The binder covers a patch of a bacterial 4a-hydroxytetrahydrobiopterin dehydratase that runs from an N-terminal helix across neighbouring β-strands and their loops. It is a nanobody (VHH) of 114 residues, numbered sequentially rather than by an antibody scheme. All structures and outcomes described here are computed, and none has been measured.

Target sequence: MEVIPIEQLENYLADMKHWFIEGSSITKNYVFPNFKDAISFVNKIADLAEKENHHPDIKIFNYRNVTISLSTHSAGGVTEKDINFAKSVDSLY

Starting binder sequence: QVQLVESGGGLVQVGGSLRLSCVVSGSNFSNSIIGWYRQAPGKRREMVADINDDGITYYAGSVKGRFTISRDNAKKTSYLQMNNVKPEDTGVYYCRLMYLRSYWGQGTQVTVSS

Predicted structure:
């Protein structure tokens, strides 16, 4: 699994609304009407993460905001696995 | 090359109002998320407000009801209207653009005095 070069990564993200590069990761922020909806979303991502054996960084803050960050640690950056996972996360939203 | 320039900072009395502006060039402003952050001396930079491309906004609890974020896509500008300011609102205010990458301005100082 190879790290996607920056130019190619930007091409992927141009079609992935609100995902952006931050450091060696791709990141998206989601906002929900309330805490319960934010937690429900996190639980859906947890199920996906266990199924795919790929685990994003997840932050819940200000009770209804969820930040998802993805990278492939063994590769040292963003790979196709991260791109595919991010698209699956968007489908759960 | 992406550039973000904040303006409108300065001295404001407790309970007063101030409007900050962030002019963006060199990026796809219309499809971006714009955020405002602030940093007081010795503190970590904290999120104040975000506005996405479809106008949905989010505010930190400490400013909700007092601050309003807006955007004008034609002018590639975001505004932060600060009403009923408090001493704890003192700090350097930065705008942030999130489109493909994250970009920061250099900041504008806001000082709240009694």
């Amino acid at each position: 699994m190879e790290v996607i070069p920056i130019e190619q990564l930007e091409n992927y993200l141009a079609d992935m609304k609100h995902w952006f590069i931050e450091g060696s990761s791709i990141t998206k922020n989601y906002v929900f009407p309330n805490f319960k909806d934010a937690i429900s979303f996190v639980n859906k991502i947890a199920d996906l993460a266990e199924k795919e054996n790929h685990h994003p960084d997840i932050k819940i803050f200000n009770y209804r905001n969820v930040t998802i960050s993805l990278s492939t640690h063994s590769a040292g950056g963003v790979t196709e696995k991260d791109i595919n996972f991010a698209k699956s996360v968007d489908s759960l939203y | 090359q992406v550039q973000l320039v904040e303006s409108g900072g300065g001295l404001v009395q407790v309970g007063g109002s101030l409007r900050l502006s962030c002019v963006v060039s060199g990026s796809n402003f219309s499809n971006s998320i714009i955020g405002w952050y602030r940093q007081a001396p010795g503190k970590r930079r904290e999120m104040v407000a975000d506005i996405n491309d479809d106008g949905i906004t989010y505010y930190a609890g400490s400013v909700k009801g007092r601050f309003t974020i807006s955007r004008d896509n034609a002018k590639k500008t975001s505004y932060l209207q600060m009403n009923n300011v408090k001493p704890e609102d003192t700090g350097v205010y930065y705008c942030r653009l999130m489109y493909l990458r994250s970009y920061w301005g250099q900041g504008t100082q806001v000082t709240v005095s009694s």

Initially, the binder's CDR3 lies against the target's helix (Ile6, Glu10, Leu13, Ala14) and adjacent strand (Phe20, Ile21, Glu22). CDR1 meets target His18, and CDR2 reaches Lys17, His18, Val31 and Asn62. Each candidate is made from, and compared with, the reference: the best design so far, beginning with this one.

Following N31S+R101L, predicted binding is greatly reduced, and the complex cannot be modelled reliably. Binder Asn31, in CDR1, has no stable target contact, whereas Arg101, in CDR3, rests against target Ile6 and forms a salt bridge with Glu10. Leucine cannot pair with that carboxylate, a plausible cause, although the two substitutions are not separated.

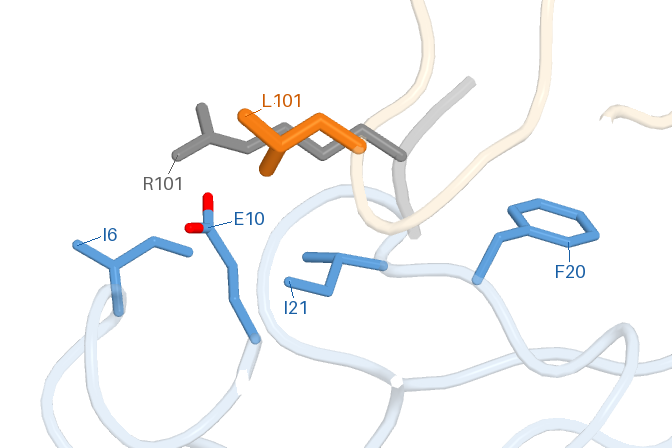
R101L beside target Ile6, Glu10, Phe20 and Ile21, with the old side chain gray, the new one orange and target residues blue. Throughout, dashed lines are the polar contacts of just the one model drawn; the text goes by what most predictions agree on, which may be fewer bonds.

The predicted verdict on Y58D+L100P is that binding holds steady. In CDR2, Asp58 trades tyrosine's contact with target Val31 for a salt bridge to Arg64 and a hydrogen bond to Asn65. In CDR3, Pro100 leaves target Leu13 and Ala14 for Glu10 but keeps the backbone hydrogen bond to Ile21. Binder Asp54 also gains a salt bridge to Lys17, Tyr99 meets Leu13, and Ser102 bonds to Ile21 through the backbone. Gains and losses may cancel.

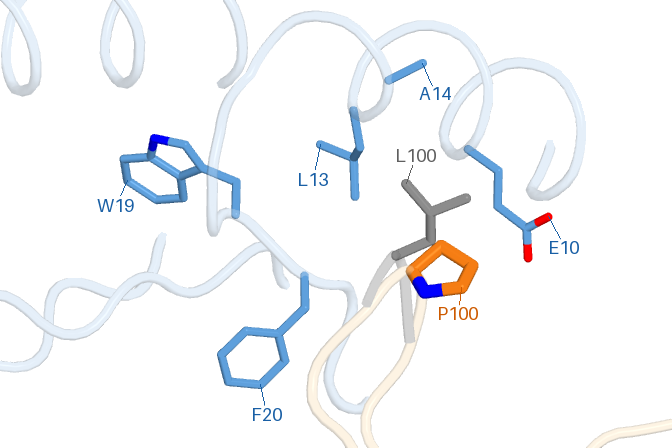
L100P with target Glu10, Leu13, Ala14, Trp19 and Phe20.

For Y58N+L100I, predicted binding is much higher, and this candidate becomes the reference. Asn58 retains the contact with target Val31 while its amide hydrogen-bonds to Arg64 and Asn65, which suits a site that is part nonpolar and part polar. Ile100 keeps leucine's contacts and adds target Glu10, and binder Asp54 gains a salt bridge to Lys17. This comparison alone cannot apportion the credit.

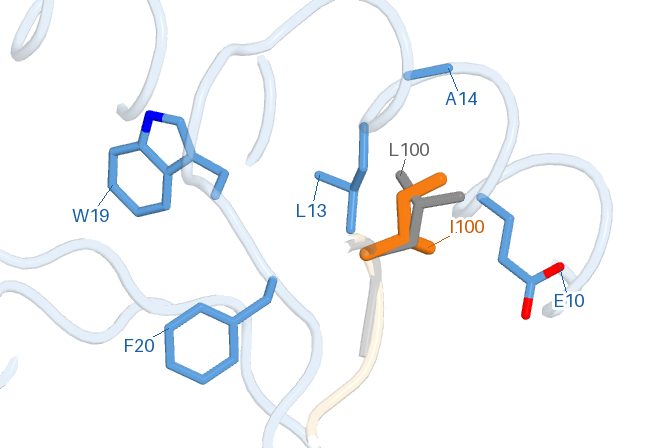
L100I with target Glu10, Leu13, Ala14, Trp19 and Phe20.

Where S32A+D54E is made, predicted affinity climbs, and both substitutions are carried forward. Position 32, in CDR1, has no lasting target contact as serine or alanine. In CDR2, Glu54 keeps aspartate's salt bridge to target Lys17. The longer side chain might reach the lysine more easily, but the contacts do not explain the gain.

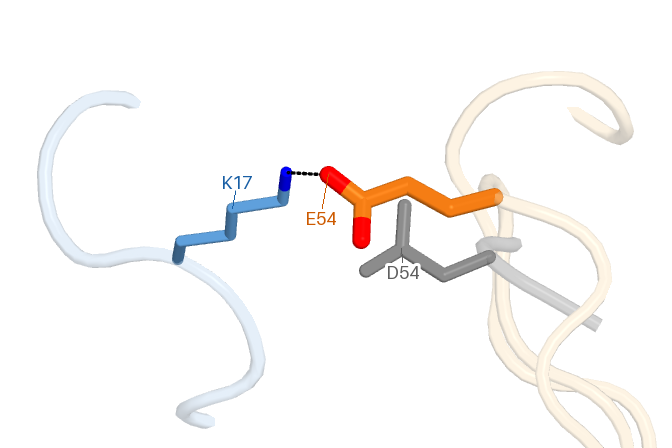
D54E beside target Lys17.

The I100L variant keeps its predicted affinity, and Ile100 stays. Both isomers lie against target Glu10, Leu13 and Ala14 and make the backbone hydrogen bond to Ile21, so the helix appears to accept either shape. This reversal suggests that the earlier gain from Y58N+L100I comes mainly from Asn58.

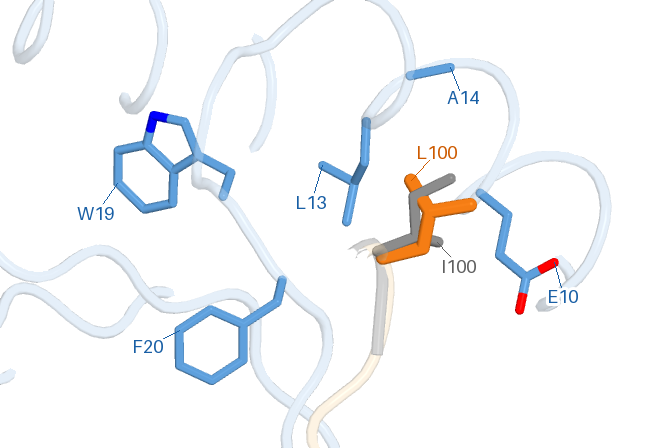
I100L with target Glu10, Leu13, Ala14, Trp19 and Phe20.

Following Y59M+S102N, modelled binding is reduced. Binder position 59, in CDR2, hydrogen-bonds to target Asn62 through its backbone, and methionine preserves this. In CDR3, Asn102 remains against target Phe20, as serine does, and adds a hydrogen bond to Glu22. The contacts leave the decline unexplained, and an extra bond evidently does not guarantee improvement.

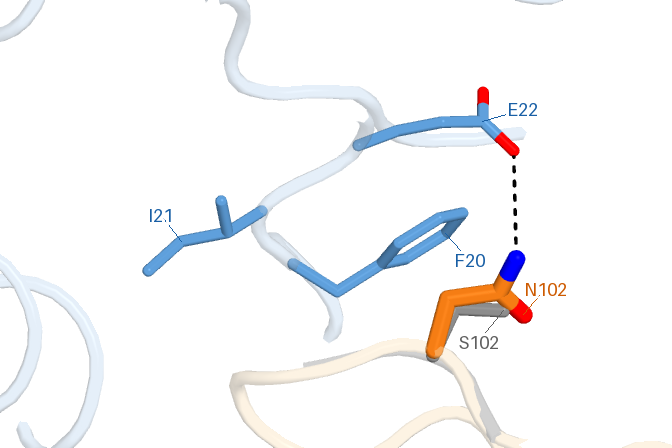
S102N with target Phe20, Ile21 and Glu22.

The predicted verdict on I33S+N58S is much worse binding. In CDR1, Ile33 sits against target His18, which the smaller serine only grazes. Ser58 hydrogen-bonds to target Asn65 but loses asparagine's contacts with Val31 and Arg64. Both substitutions shorten a contacting side chain, and either or both could be responsible.

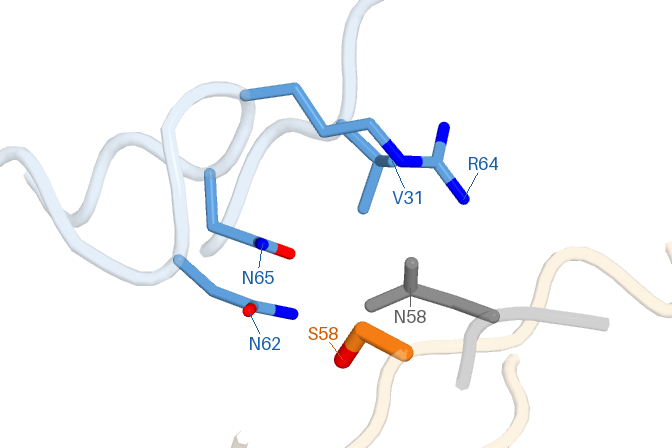
N58S with target Val31, Asn62, Arg64 and Asn65.

For N58D+R101H, predicted binding is steady, and the reference is retained. Asp58 forms a salt bridge with target Arg64 and hydrogen bonds with Asn62 and Asn65, but leaves Val31. His101 replaces arginine's salt bridge to target Glu10 with a hydrogen bond and nestles against Ile6, Glu10 and Ile21. The two substitutions may each be neutral or may offset one another.

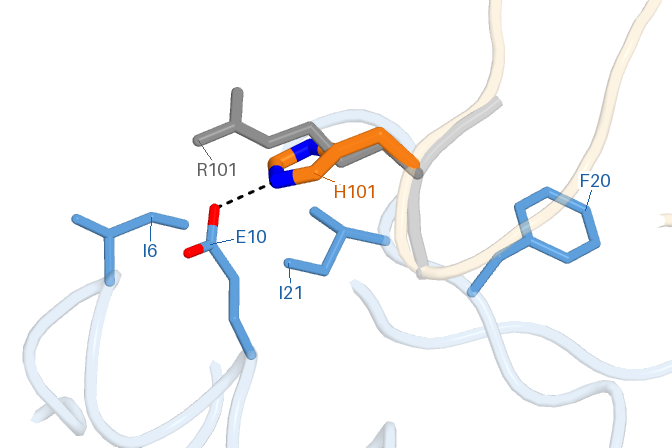
R101H with target Ile6, Glu10, Phe20 and Ile21.

Where M98H is made, predicted affinity falls sharply. Binder Met98, in CDR3, lies against target Phe20, and histidine still touches that ring. The contact itself therefore does not explain the loss, but a rigid, polar imidazole probably suits the aromatic surface less well than a flexible, nonpolar chain.

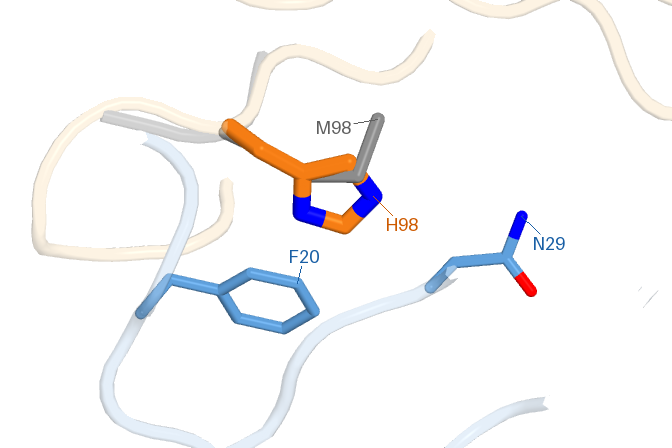
M98H with target Phe20 and Asn29.

The I100E variant loses much of its predicted affinity and yields no dependable model of the complex. Glutamate would put a negative charge where isoleucine covers target Leu13 and Ala14, next to the target's own Glu10. Burial of that charge and repulsion from Glu10 are both likely penalties.

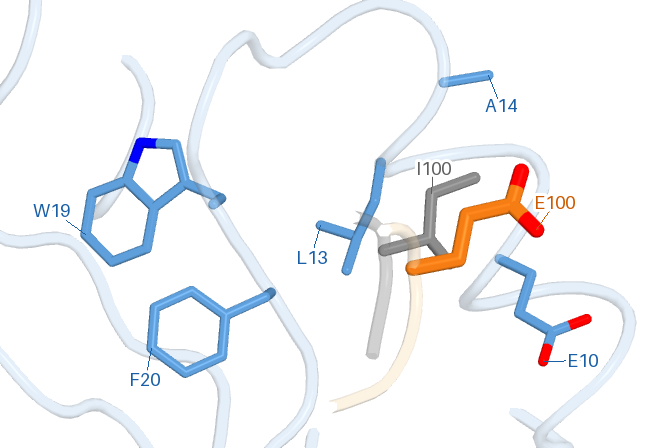
I100E with target Glu10, Leu13, Ala14, Trp19 and Phe20.

Following M98L, computed binding is reduced, though less than with histidine. Leucine remains in contact with target Phe20 and is nonpolar, so hydrophobicity alone seems insufficient. Methionine's longer, unbranched chain may fit the ring more closely.

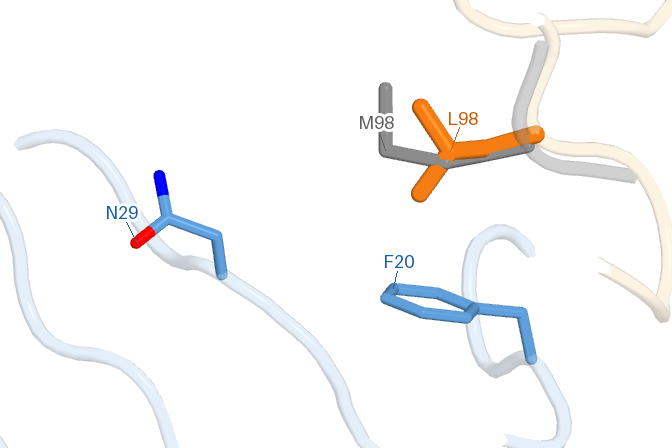
M98L with target Phe20 and Asn29.

The predicted verdict on Y59V+M98F is worse binding. Val59 preserves the backbone hydrogen bond to target Asn62, and Phe98 still meets Phe20, so no lost contact accounts for the result. It is consistent with a preference for methionine at 98, but the removal of Tyr59, shared with Y59M+S102N, could also matter.

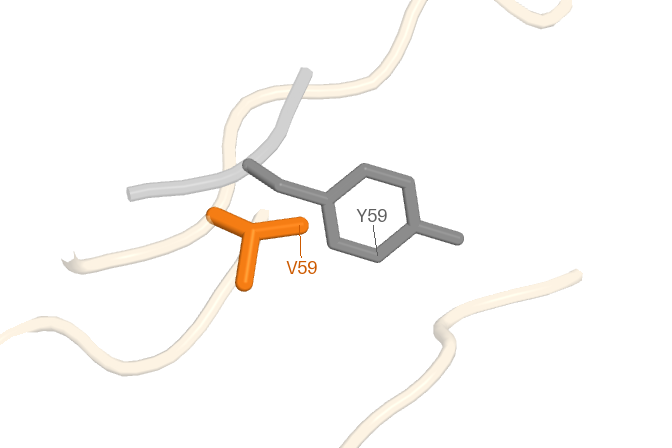
Y59V, with no target residue near enough to be drawn.

For I100M+S102M, predicted binding is far lower. Met100 keeps isoleucine's contacts with the target helix and Ile21, and Met102 stays against Phe20. Elsewhere, however, binder Asn58 loses contact with target Val31, and the salt bridge from CDR3 Arg96 to target Glu22 disappears. The longer side chains may displace the binder enough to disturb these other interactions.

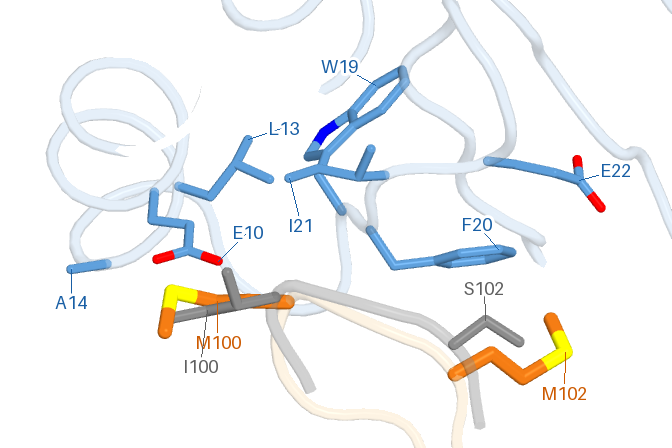
I100M+S102M with target Glu10, Leu13, Ala14, Trp19, Phe20, Ile21 and Glu22.

Where E54W is made, predicted affinity slips. Tryptophan lies against target Lys17 and His18 but cannot form glutamate's salt bridge with the lysine. At this loop, a complementary charge appears to be worth more than a large aromatic surface.

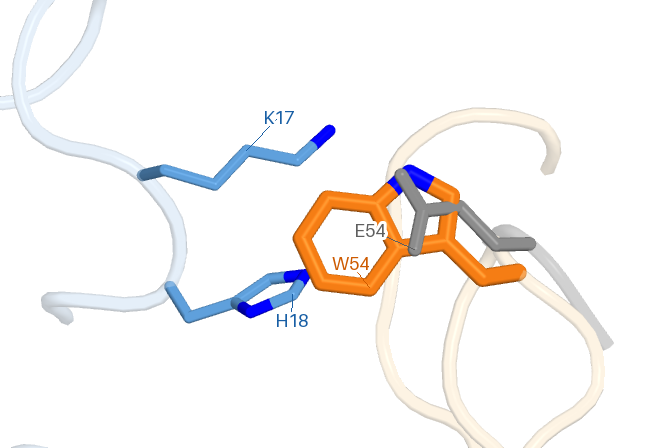
E54W with target Lys17 and His18.

The N58H+S102P variant loses predicted affinity by a wide margin, and its placement on the target is uncertain. Histidine is bulkier than the asparagine that fits by target Val31 and Arg64. Proline at 102, beside target Phe20, removes a backbone NH and restricts the shape of CDR3. Either could disrupt the interface.

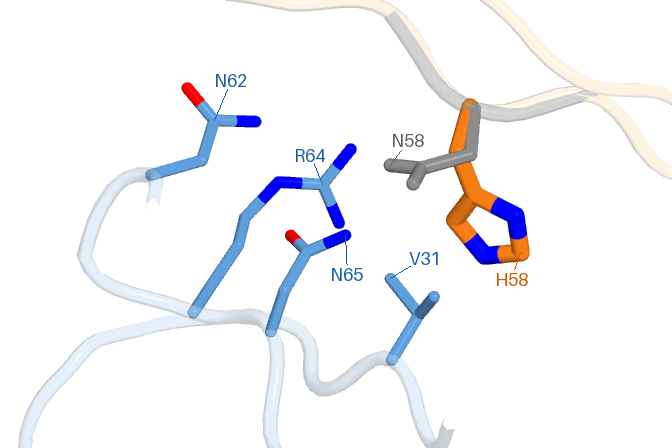
N58H laid onto the reference's pose, with target Val31, Asn62, Arg64 and Asn65.

Following R101H, predicted binding is enhanced, and this candidate becomes the reference. Arginine's salt bridge to target Glu10 again gives way to a hydrogen bond, while histidine keeps the Ile6 contact and settles against Glu10 and Ile21. The compact ring seems to combine a close fit with a polar group for the carboxylate, which leucine lacks. Since N58D+R101H brings no predicted gain, Asp58 probably cancels this benefit despite its salt bridge.

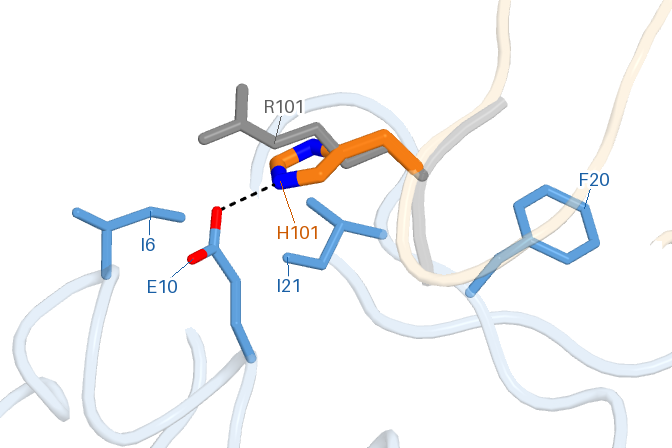
R101H with target Ile6, Glu10, Phe20 and Ile21.

The predicted verdict on I33L is worse binding. Leucine only brushes target His18 and Asn29, whereas isoleucine rests firmly against His18. The two are equal in size, so branching next to the backbone probably places nonpolar surface where the histidine can use it. The weakened His18 contact with Ser33 fits this reading.

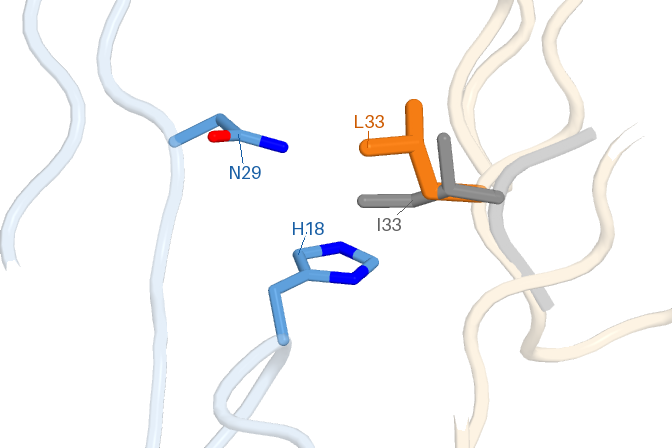
I33L with target His18 and Asn29.

The best design overall carries S32A+D54E+Y58N+L100I+R101H. It has a confidently modelled interface and is predicted to bind far better than the starting design.

Final binder sequence: QVQLVESGGGLVQVGGSLRLSCVVSGSNFSNAIIGWYRQAPGKRREMVADINDEGITNYAGSVKGRFTISRDNAKKTSYLQMNNVKPEDTGVYYCRLMYIHSYWGQGTQVTVSS

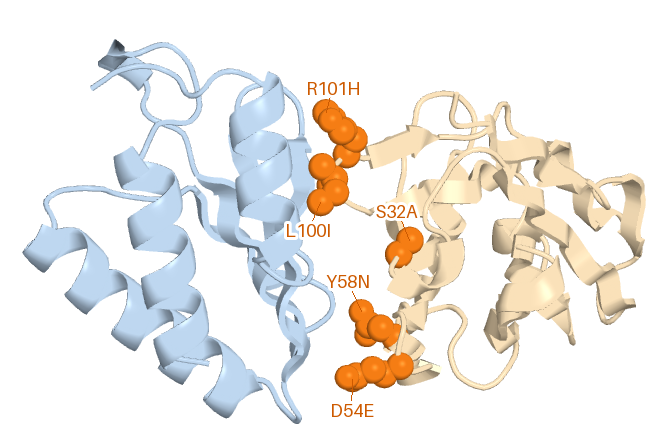
The final complex, with the target pale blue, the binder pale orange and side chains that differ from the start shown as orange spheres.

Against the target's helix, the predictions favor isoleucine or leucine at binder position 100, covering Leu13 and Ala14 while the backbone bonds to Ile21, and histidine at 101, fitting against Ile6 and hydrogen-bonding to Glu10. At target Phe20 they favor methionine at 98, with a small serine at 102 and Arg96 paired to Glu22. The target's Lys17–His18 loop is best served by isoleucine at 33 and an acidic residue at 54, alongside the unvaried Asp53. At 58 they favor asparagine, which touches target Val31 while hydrogen-bonding to the Arg64–Asn65 region.

The predictions disfavor a negative charge at 100, histidine or leucine at 98, leucine at 33 and tryptophan in place of the acid at 54. Replacing Tyr59, enlarging or constraining Ser102, and placing leucine at 101 also warrant caution, although these occur only in paired substitutions. Throughout, a close fit with matching polarity tends to fare better in the models than an extra hydrogen bond or salt bridge alone.